Interviewer: An arginine stands out on a surface crowded with acidic side chains, at a site on bacterial adenosine 5'-phosphosulfate reductase. The binder is a nanobody, and numbering runs sequentially along each chain.

The target is MAVQDPQETDIGKYSERLEGAPETKILEWVWQKFGDQAAATSSFQTQSVPLLHLIATRVPELPILFLDTGFHFPETLEFRDELIEQFGLNVRSLEPRLGHDGFREKHGKLHQRDPSMCCYLNKVEPLEDAMEEYDVWVSGIRRDQTEKRADTPVLQREDDGTLKVCPMVEWTSRDIWNYVNEHDLPAHPLLEEGYMSIGCAPCTQKPTQGDGERDGRWAGSDKTECGLHTDFGDE

The starting design is QVQLVESGGGLVQSGDSLRLSCTASGRTYSPRVMGWYRQAPGKRRELVADILRGGLSNYADSVKGRFTISRDNTKDTVYLQMNSLKPEDTAVYYCNALYGKDKESYWGKGTQVTVSS

Predicted starting complex, target first:
Amino acid sequence: MAVQDPQETDIGKYSERLEGAPETKILEWVWQKFGDQAAATSSFQTQSVPLLHLIATRVPELPILFLDTGFHFPETLEFRDELIEQFGLNVRSLEPRLGHDGFREKHGKLHQRDPSMCCYLNKVEPLEDAMEEYDVWVSGIRRDQTEKRADTPVLQREDDGTLKVCPMVEWTSRDIWNYVNEHDLPAHPLLEEGYMSIGCAPCTQKPTQGDGERDGRWAGSDKTECGLHTDFGDE
Amino acid sequence: QVQLVESGGGLVQSGDSLRLSCTASGRTYSPRVMGWYRQAPGKRRELVADILRGGLSNYADSVKGRFTISRDNTKDTVYLQMNSLKPEDTAVYYCNALYGKDKESYWGKGTQVTVSS
């Protein structure tokens, strides 16, 4: 517990003032203030598309970090490439420390033996490494996604000193789909085939009816989030 | 080993100014966050201001408008310019540096600031 309430500092007050602010103004503030010291993350899912489009139209030079695990469905990589070309995105691909071939050679089918460690080595670790270059992380996190995220502020200083900025925090799934429809934006091709939540190919299965949005990611496991220590692996 | 060396404290009168500095050494890269905390007798240590290596400052409400934090990443030195000092600013001021991943955080030994009426 701090002697001062977090709301008694600039960050807390800025976050309160930004509640309800247009996402475009939040993004423009990030770029104006931080420039190349800020980066966004994206999983290039259909639910990512509104943030990607907002970045493209307002702050097109903002780097977007994509976790290139080597285990993505080909359709995900094709969708990413389509969006990069269509929107003019500035994307930086992140790979595991050993690269795709090195990881496979050293660990083999780690996703079967220890999915949490596989997720750590392919997603969490590379993102943490890359974030050493940046002071600001723009995240597509929404309060409606999980109970853990329900109280996410617009701005938050993370325990590692990073400033997390969540411009989409008040959006619902309905807001996502309305935006995609209003702007005639593309959807992930595997969504039409019944995949509700798409991660790495070895970890993704089609959900049965009645499953939650993320149920297809960890079928046969109790885990609903990738990542041992951060939010980074979940967009 | 990371070391933080503060300087610039002292005894001044209300309305005066002081400038604190703190140099971090022991790593080949800059701390992500550097800042100042203070602890008055009988009170808990509280944040005064901090600054990201990219330059974003964050101030406690009690000092905003009077204090200015800045840093020089070529020297890994953080400065606190304290203007319009008040008796309630009397405290030991501690430098802090946070090196990011794994939350490596280091503290200086502190420097006394005393503001008399």
């Amino acid at each position: 517990m701090a002697v001062q309430d977090p709301q008694e500092t600039d960050i807390g007050k800025y976050s309160e003032r930004l509640e309800g602010a247009p996402e475009t103004k939040i993004l423009e503030w990030v770029w104006q203030k931080f420039g190349d010291q800020a980066a966004a993350t994206s999983s290039f899912q259909t639910q990512s598309v509104p943030l990607l489009h907002l970045i493209a139209t307002r702050v097109p030079e903002l780097p977007i970090l994509f976790l290139d695990t080597g285990f993505h469905f080909p359709e995900t990589l094709e969708f990413r490439d389509e969006l990069i070309e269509q929107f003019g995105l500035n994307v930086r691909s992140l790979e595991p420390r050993l690269g795709h071939d090195g990881f496979r050679e050293k660990h083999g089918k780690l996703h079967q033996r220890d999915p949490s460690m596989c997720c750590y080595l392919n997603k969490v670790e590379p993102l943490e490494d890359a974030m050493e270059e940046y002071d600001v992380w723009v995240s597509g996190i929404r309060r409606d996604q999980t109970e853990k995220r329900a109280d996410t502020p617009v701005l938050q200083r993370e325990d590692d000193g990073t400033l997390k900025v969540c411009p989409m925090v008040e959006w619902t799934s309905r807001d996502i789909w309305n935006y995609v429809n209003e702007h005639d934006l593309p959807a992930h091709p595997l969504l039409e085939e019944g995949y509700m939540s798409i991660g790495c190919a070895p970890c993704t299965q089609k959900p049965t009816q009645g499953d939650g949005e993320r149920d297809g990611r960890w079928a046969g496991s109790d885990k609903t989030e990738c990542g041992l220590h951060t939010d980074f692996g979940d967009e | 080993q990371v070391q933080l060396v503060e300087s610039g404290g002292g005894l001044v009168q209300s309305g005066d100014s002081l400038r604190l500095s703190c140099t971090a050494s022991g790593r080949t890269y800059s701390p992500r966050v550097m800042g100042w905390y203070r602890q008055a007798p009988g009170k808990r240590r509280e944040l005064v201001a901090d600054i990201l290596r990219g330059g974003l400052s964050n101030y406690a409400d009690s000092v905003k408008g009077r204090f200015t934090i800045s840093r020089d990443n070529t020297k890994d030195t953080v400065y606190l310019q304290m203007n319009s000092l008040k008796p309630e600013d009397t405290a030991v001021y501690y430098c802090n540096a946070l090196y990011g991943k794994d939350k490596e955080s280091y503290w200086g030994k502190g420097t006394q600031v005393t503001v008399s009426s």

How does the design meet that arginine?

Designer: Binder Asp50 forms a salt bridge with it, at target Arg157. Every structure and outcome here is a computed view of the interface, with no laboratory measurement behind it.

Interviewer: The first trial combines p.Gly54Asp and p.Tyr59His in CDR2. What happens?

Designer: A large predicted loss, with no reliable binding pose. Originally, the backbone of binder Gly54 hydrogen-bonds to target Asp135, and that of Tyr59 to target Asp10. An aspartate beside Asp135 may be repelled, but the replacements can't be judged separately.

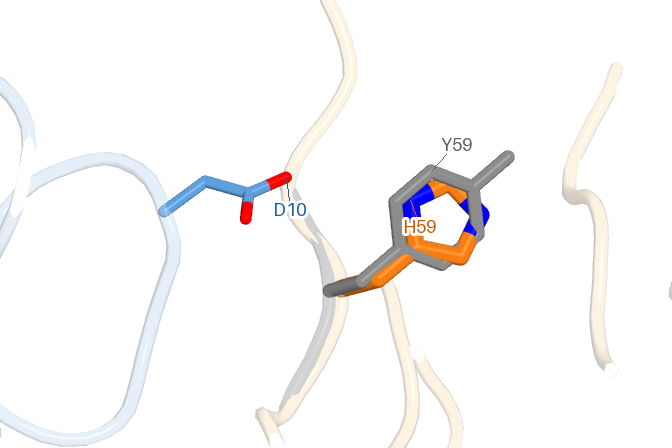
The p.Tyr59His replacement near target Asp10, with the old side chain gray, the new one orange and target residues blue. Here and below, any dashes link polar atoms that lie close in one sampled model; the text goes by what most predictions agree on, which may be fewer bonds.

Interviewer: What about p.Asp50Ile with p.Gly54Arg?

Designer: The predicted loss is again large, and the pose uncertain. Isoleucine cannot keep the salt bridge to target Arg157, and arginine adds a long, charged chain where glycine has none. Either could be responsible.

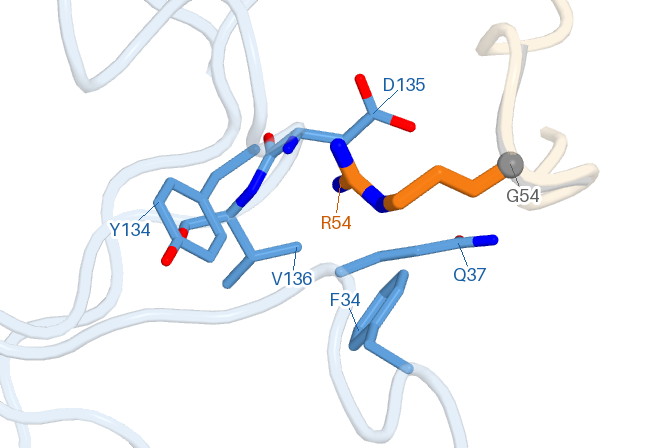
The p.Gly54Arg replacement near target Phe34, Gln37 and Asp135.

Interviewer: And p.Val33Tyr with p.Asp50Asn?

Designer: That pair brings a heavy predicted loss. Binder Val33, in CDR1, rests against target Gly161, where tyrosine may be too bulky. Asparagine keeps aspartate's shape but lacks the charge that attracts Arg157. With no trustworthy pose, both explanations are inferences.

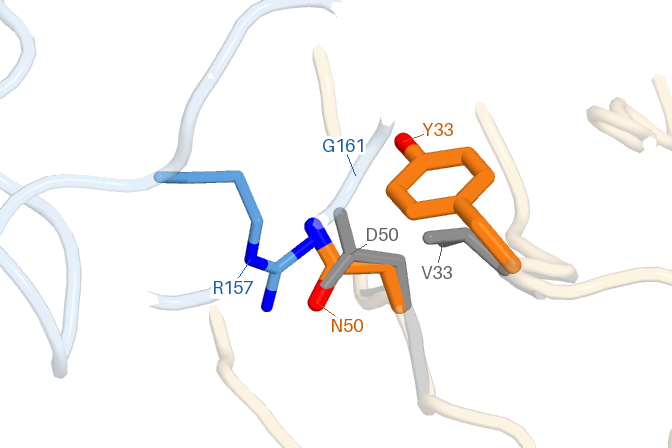
The p.Val33Tyr and p.Asp50Asn replacements near target Arg157 and Gly161.

Interviewer: How do p.Asp50Ser and p.Arg53Lys fare?

Designer: They give a clear predicted loss. Binder Ser50 hardly reaches target Arg157. Lys53 keeps arginine's salt bridge to target Asp135 but drops its hydrogen bond to the Glu132 backbone. The binder shifts, making some new packing while its Leu56 leaves target Phe34. The missing polar bonds may explain the result. The starting sequence remains the working design.

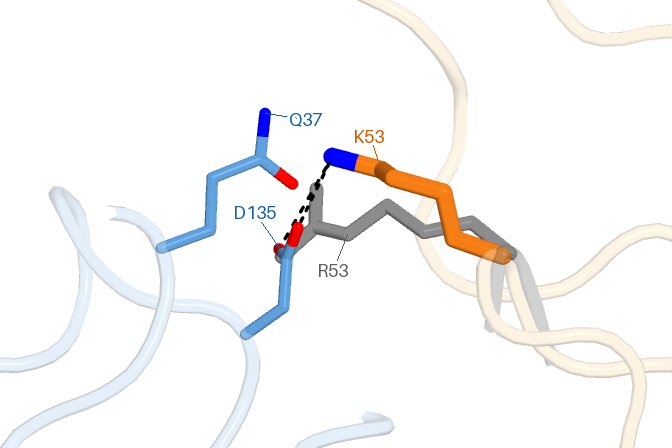
The p.Arg53Lys replacement near target Gln37 and Asp135.

Interviewer: Next come p.Ser57Asp and p.Gly100Phe.

Designer: A predicted gain, and both enter the working design. In CDR3, Gly100 only grazes the target, whereas phenylalanine lies against its Glu128, Met131, Glu132 and Asp160. Even acidic side chains have carbon stems for a ring to cover. Binder Arg32 also switches a salt bridge from target Asp160 to Asp135. Position 57 just brushes target Asp10 before and after, so the ring is the likelier contributor, though it isn't tested alone.

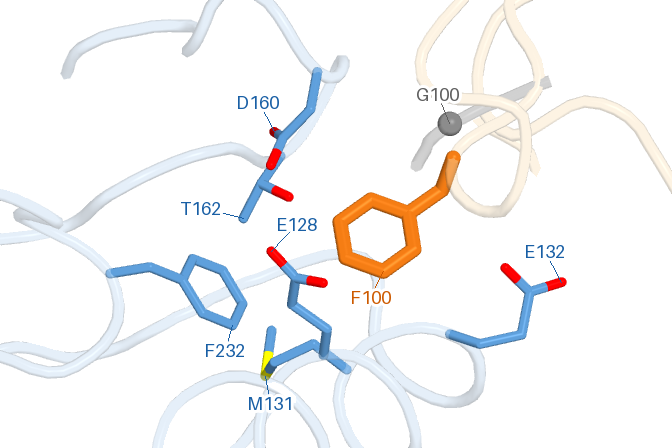
The p.Gly100Phe replacement among target Glu128, Met131, Glu132 and Asp160.

Interviewer: What does p.Arg53Leu do by itself?

Designer: It causes a large predicted loss and leaves no dependable pose. Binder Arg53 pairs with target Asp135 and hydrogen-bonds to the Glu132 backbone. Leucine can do neither, which suggests that this acidic spot needs a positive partner.

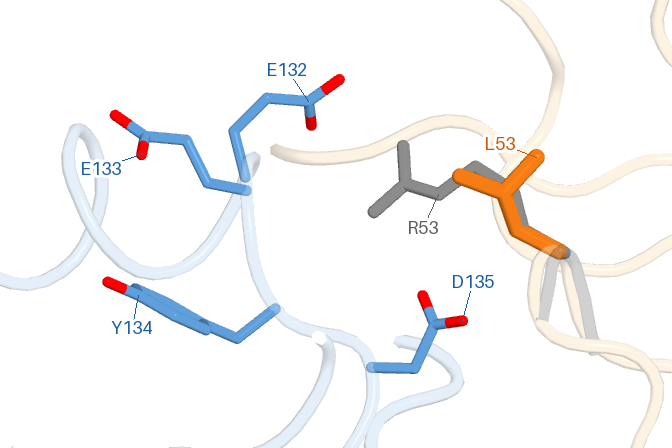
The p.Arg53Leu replacement near target Glu132 and Asp135.

Interviewer: And p.Leu98Val, in CDR3?

Designer: The predicted loss is large. Leucine touches target Asp160 and Gly161, while the shorter valine reaches only Asp160. Binder Arg32 loses its hydrogen bond to the target's Glu132 backbone, although binder Lys101 gains a salt bridge to that residue. Reach may matter, but these modest changes don't fully explain such a drop.

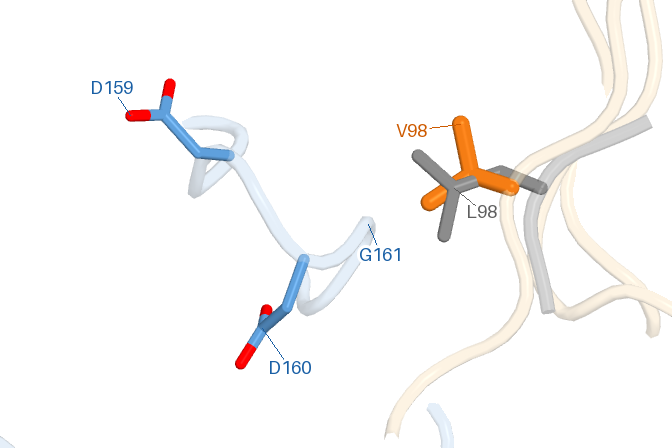
The p.Leu98Val replacement near target Asp160 and Gly161.

Interviewer: Suppose p.Tyr29Arg is paired with p.Arg53His.

Designer: The result is a steep predicted loss, without a credible pose. Binder Tyr29, in CDR1, only skims target Glu132. Histidine is shorter than arginine and mostly neutral, so it probably pairs poorly with target Asp135. That fits the leucine result at 53, though Arg29 may contribute.

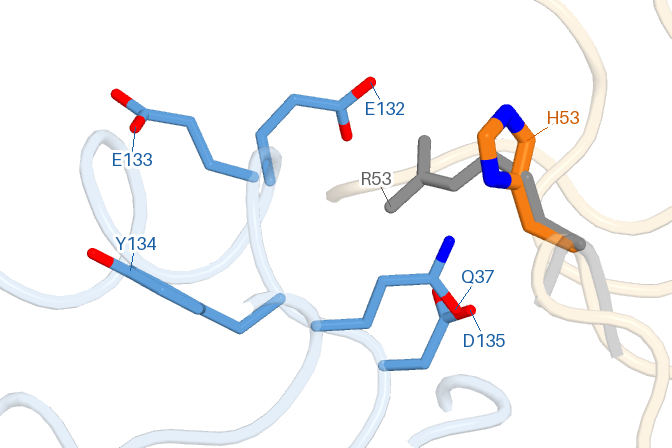
The p.Arg53His replacement near target Glu132 and Asp135.

Interviewer: What comes of p.Leu98Tyr?

Designer: A large predicted loss, with the binder's placement uncertain. The ring may not fit where leucine meets target Asp160 and Gly161. Since valine also fares badly, this position seems to need a particular size and shape.

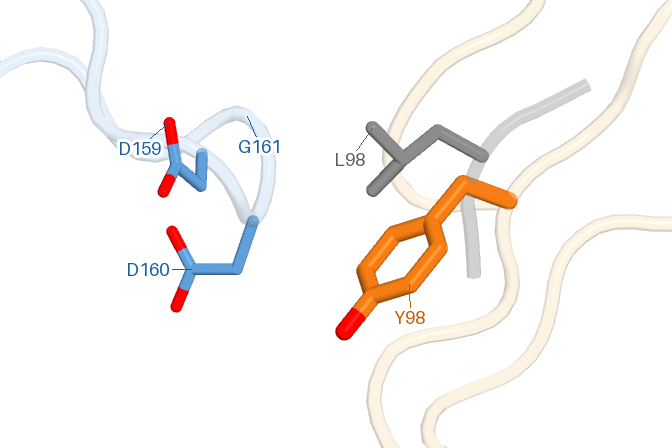
The p.Leu98Tyr replacement near target Asp159, Asp160 and Gly161.

Interviewer: How about p.Leu56Phe, in CDR2?

Designer: This one is a predicted gain and joins the working design. Leucine packs only against target Phe34. Phenylalanine also reaches target Ile11, Tyr14, Trp29, Lys33 and Leu163, a largely hydrophobic, aromatic patch. Covering more of it plausibly outweighs the loss of binder Gly54's hydrogen bond to target Asp135. As the only replacement here, Phe56 earns the credit.

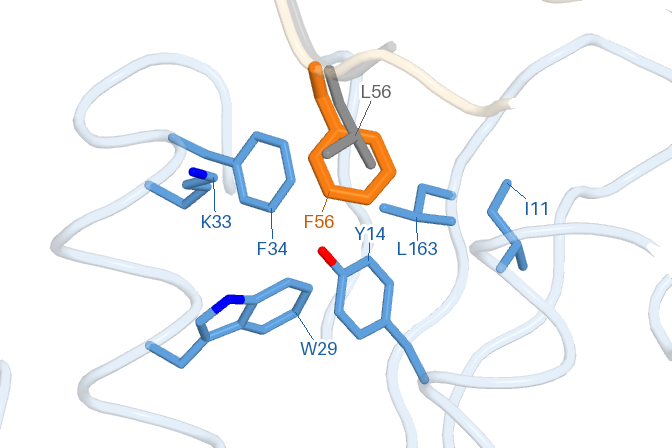
The p.Leu56Phe replacement among target Ile11, Tyr14, Trp29, Phe34 and Leu163.

Interviewer: What follows from p.Gly54Ile with p.Phe100Met?

Designer: Together they yield a predicted gain, and both are carried forward. Binder Gly54 now makes little contact, whereas isoleucine nestles against target Phe34, Asp135 and Leu163. Met100 retains target Glu132 and Asp160 but gives up Glu128 and Met131. The pose moves, bringing binder Leu52 onto target Arg157 and Gly161, while binder Arg32 and Arg53 lose their hydrogen bonds to the Glu132 backbone. Extra hydrophobic packing at 54 is a plausible cause, but neither replacement is isolated.

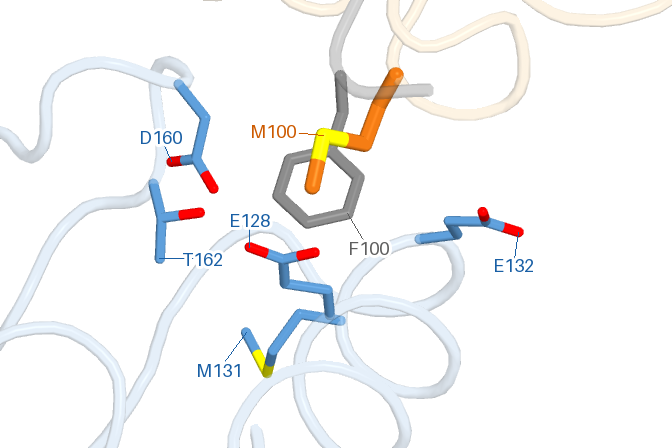
The p.Phe100Met replacement near target Glu128, Met131, Glu132 and Asp160.

Interviewer: Take p.Leu52Trp with p.Asn58Arg, both in CDR2.

Designer: They produce a large predicted loss. Tryptophan stays on target Arg157 and trades Gly161 for Leu163. Binder Asn58 scarcely meets Arg157, but arginine presses against it, putting positive charges together. Binder Lys103 also loses a salt bridge to target Asp129. Repulsion is a reasonable suspect, as is tryptophan's bulk.

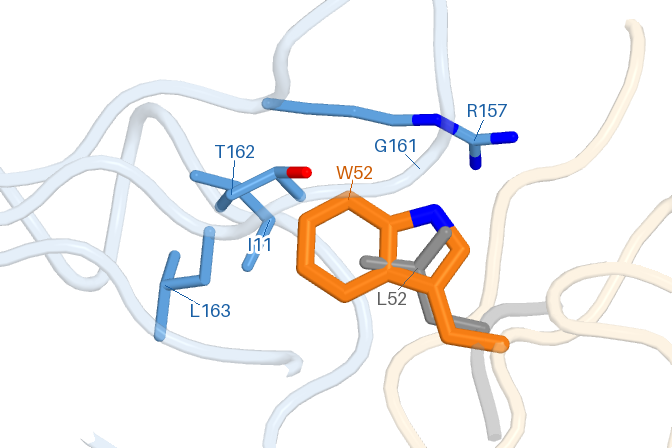
The p.Leu52Trp replacement near target Arg157, Gly161 and Leu163.

Interviewer: And p.Ile54Glu?

Designer: A sharp predicted loss, and no pose to rely on. Glutamate puts a negative charge where isoleucine lies against the target's hydrophobic Phe34 and Leu163 and its acidic Asp135. It probably suits none of them, echoing the earlier aspartate at this position.

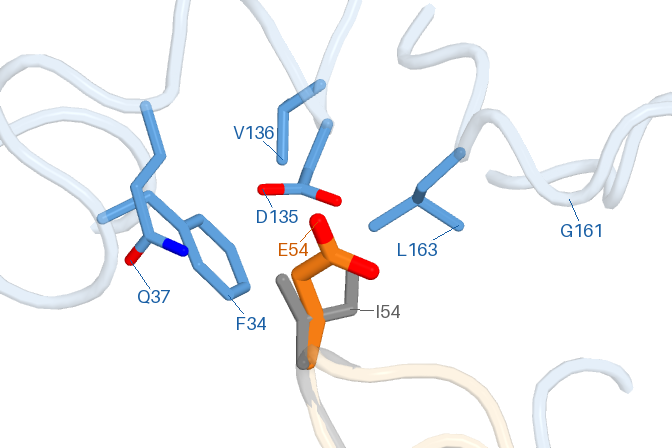
The p.Ile54Glu replacement near target Phe34, Asp135 and Leu163.

Interviewer: What is the effect of p.Arg32Leu, in CDR1?

Designer: The predicted loss is large, and no convincing pose emerges. Binder Arg32 hydrogen-bonds to target Thr162 and the backbones of Met131 and Tyr134, touches Gly161, and forms a salt bridge with Asp135. Leucine offers neither charge nor side-chain hydrogen bonds, so it likely removes an anchor.

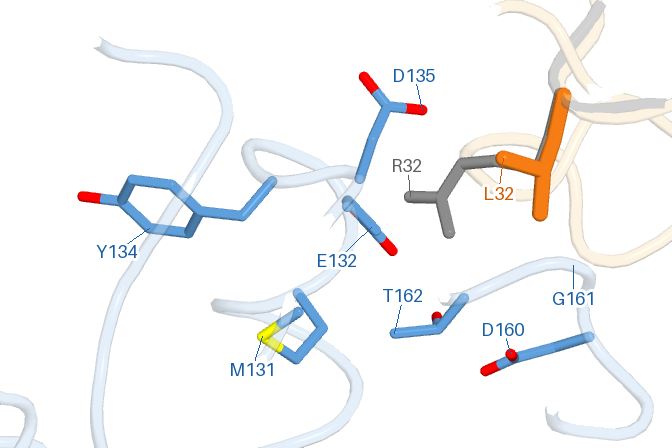
The p.Arg32Leu replacement among target Met131, Tyr134, Asp135 and Thr162.

Interviewer: What about p.Ile54His with p.Lys103Arg?

Designer: The pair shows a large predicted loss. Histidine keeps target Phe34 and picks up Gln37, but leaves Asp135 and Leu163. In CDR3, lysine bridges to target Glu128 and Asp129, while arginine holds only Glu128. The pose shifts too. Poorer packing and weaker charge pairing could each contribute.

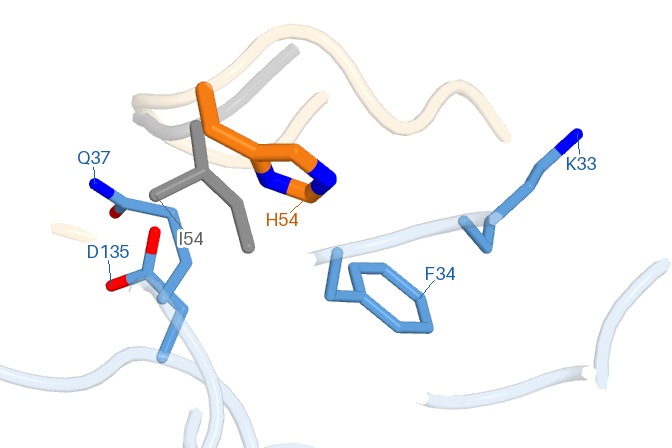
The p.Ile54His replacement near target Phe34, Gln37 and Asp135.

Interviewer: Which design comes out best overall?

Designer: The one carrying p.Gly54Ile, p.Leu56Phe, p.Ser57Asp and p.Gly100Met. It shows a large predicted gain over the start, with a confidently modelled interface in which binder Asp57 now hydrogen-bonds to target Thr9.

Its sequence is QVQLVESGGGLVQSGDSLRLSCTASGRTYSPRVMGWYRQAPGKRRELVADILRIGFDNYADSVKGRFTISRDNTKDTVYLQMNSLKPEDTAVYYCNALYMKDKESYWGKGTQVTVSS

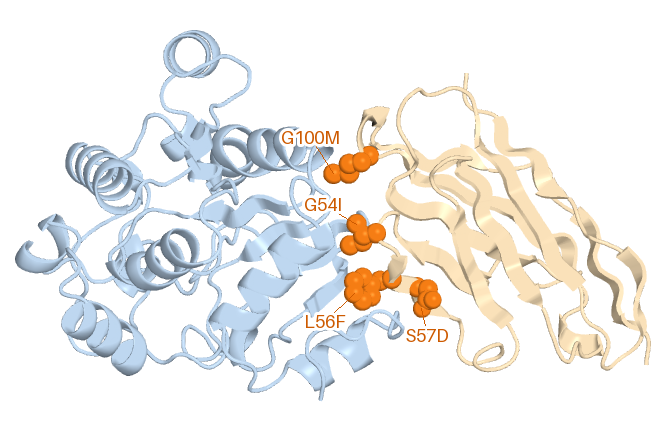
The final complex, with the target pale blue, the binder pale orange and side chains that differ from the start as orange spheres.

Interviewer: So what does this target want from a binder?

Designer: The predictions favor hydrophobic packing alongside matched charges. On the binder, that means an aromatic ring at 56 for the patch around target Trp29, isoleucine at 54 against Phe34 and Leu163, and leucine at 98 beside Asp160. They favor arginines at 32 and 53 facing target Asp135.

With less certainty, since these positions change only in pairs, they favor Asp50 opposite target Arg157, Lys103 by target Glu128 and Asp129, and a sizeable nonpolar side chain at 100. They argue against stripping the charge from 32 or 53, placing an acid at 54, shrinking or enlarging 98 and, tentatively, bringing a positive charge up against Arg157.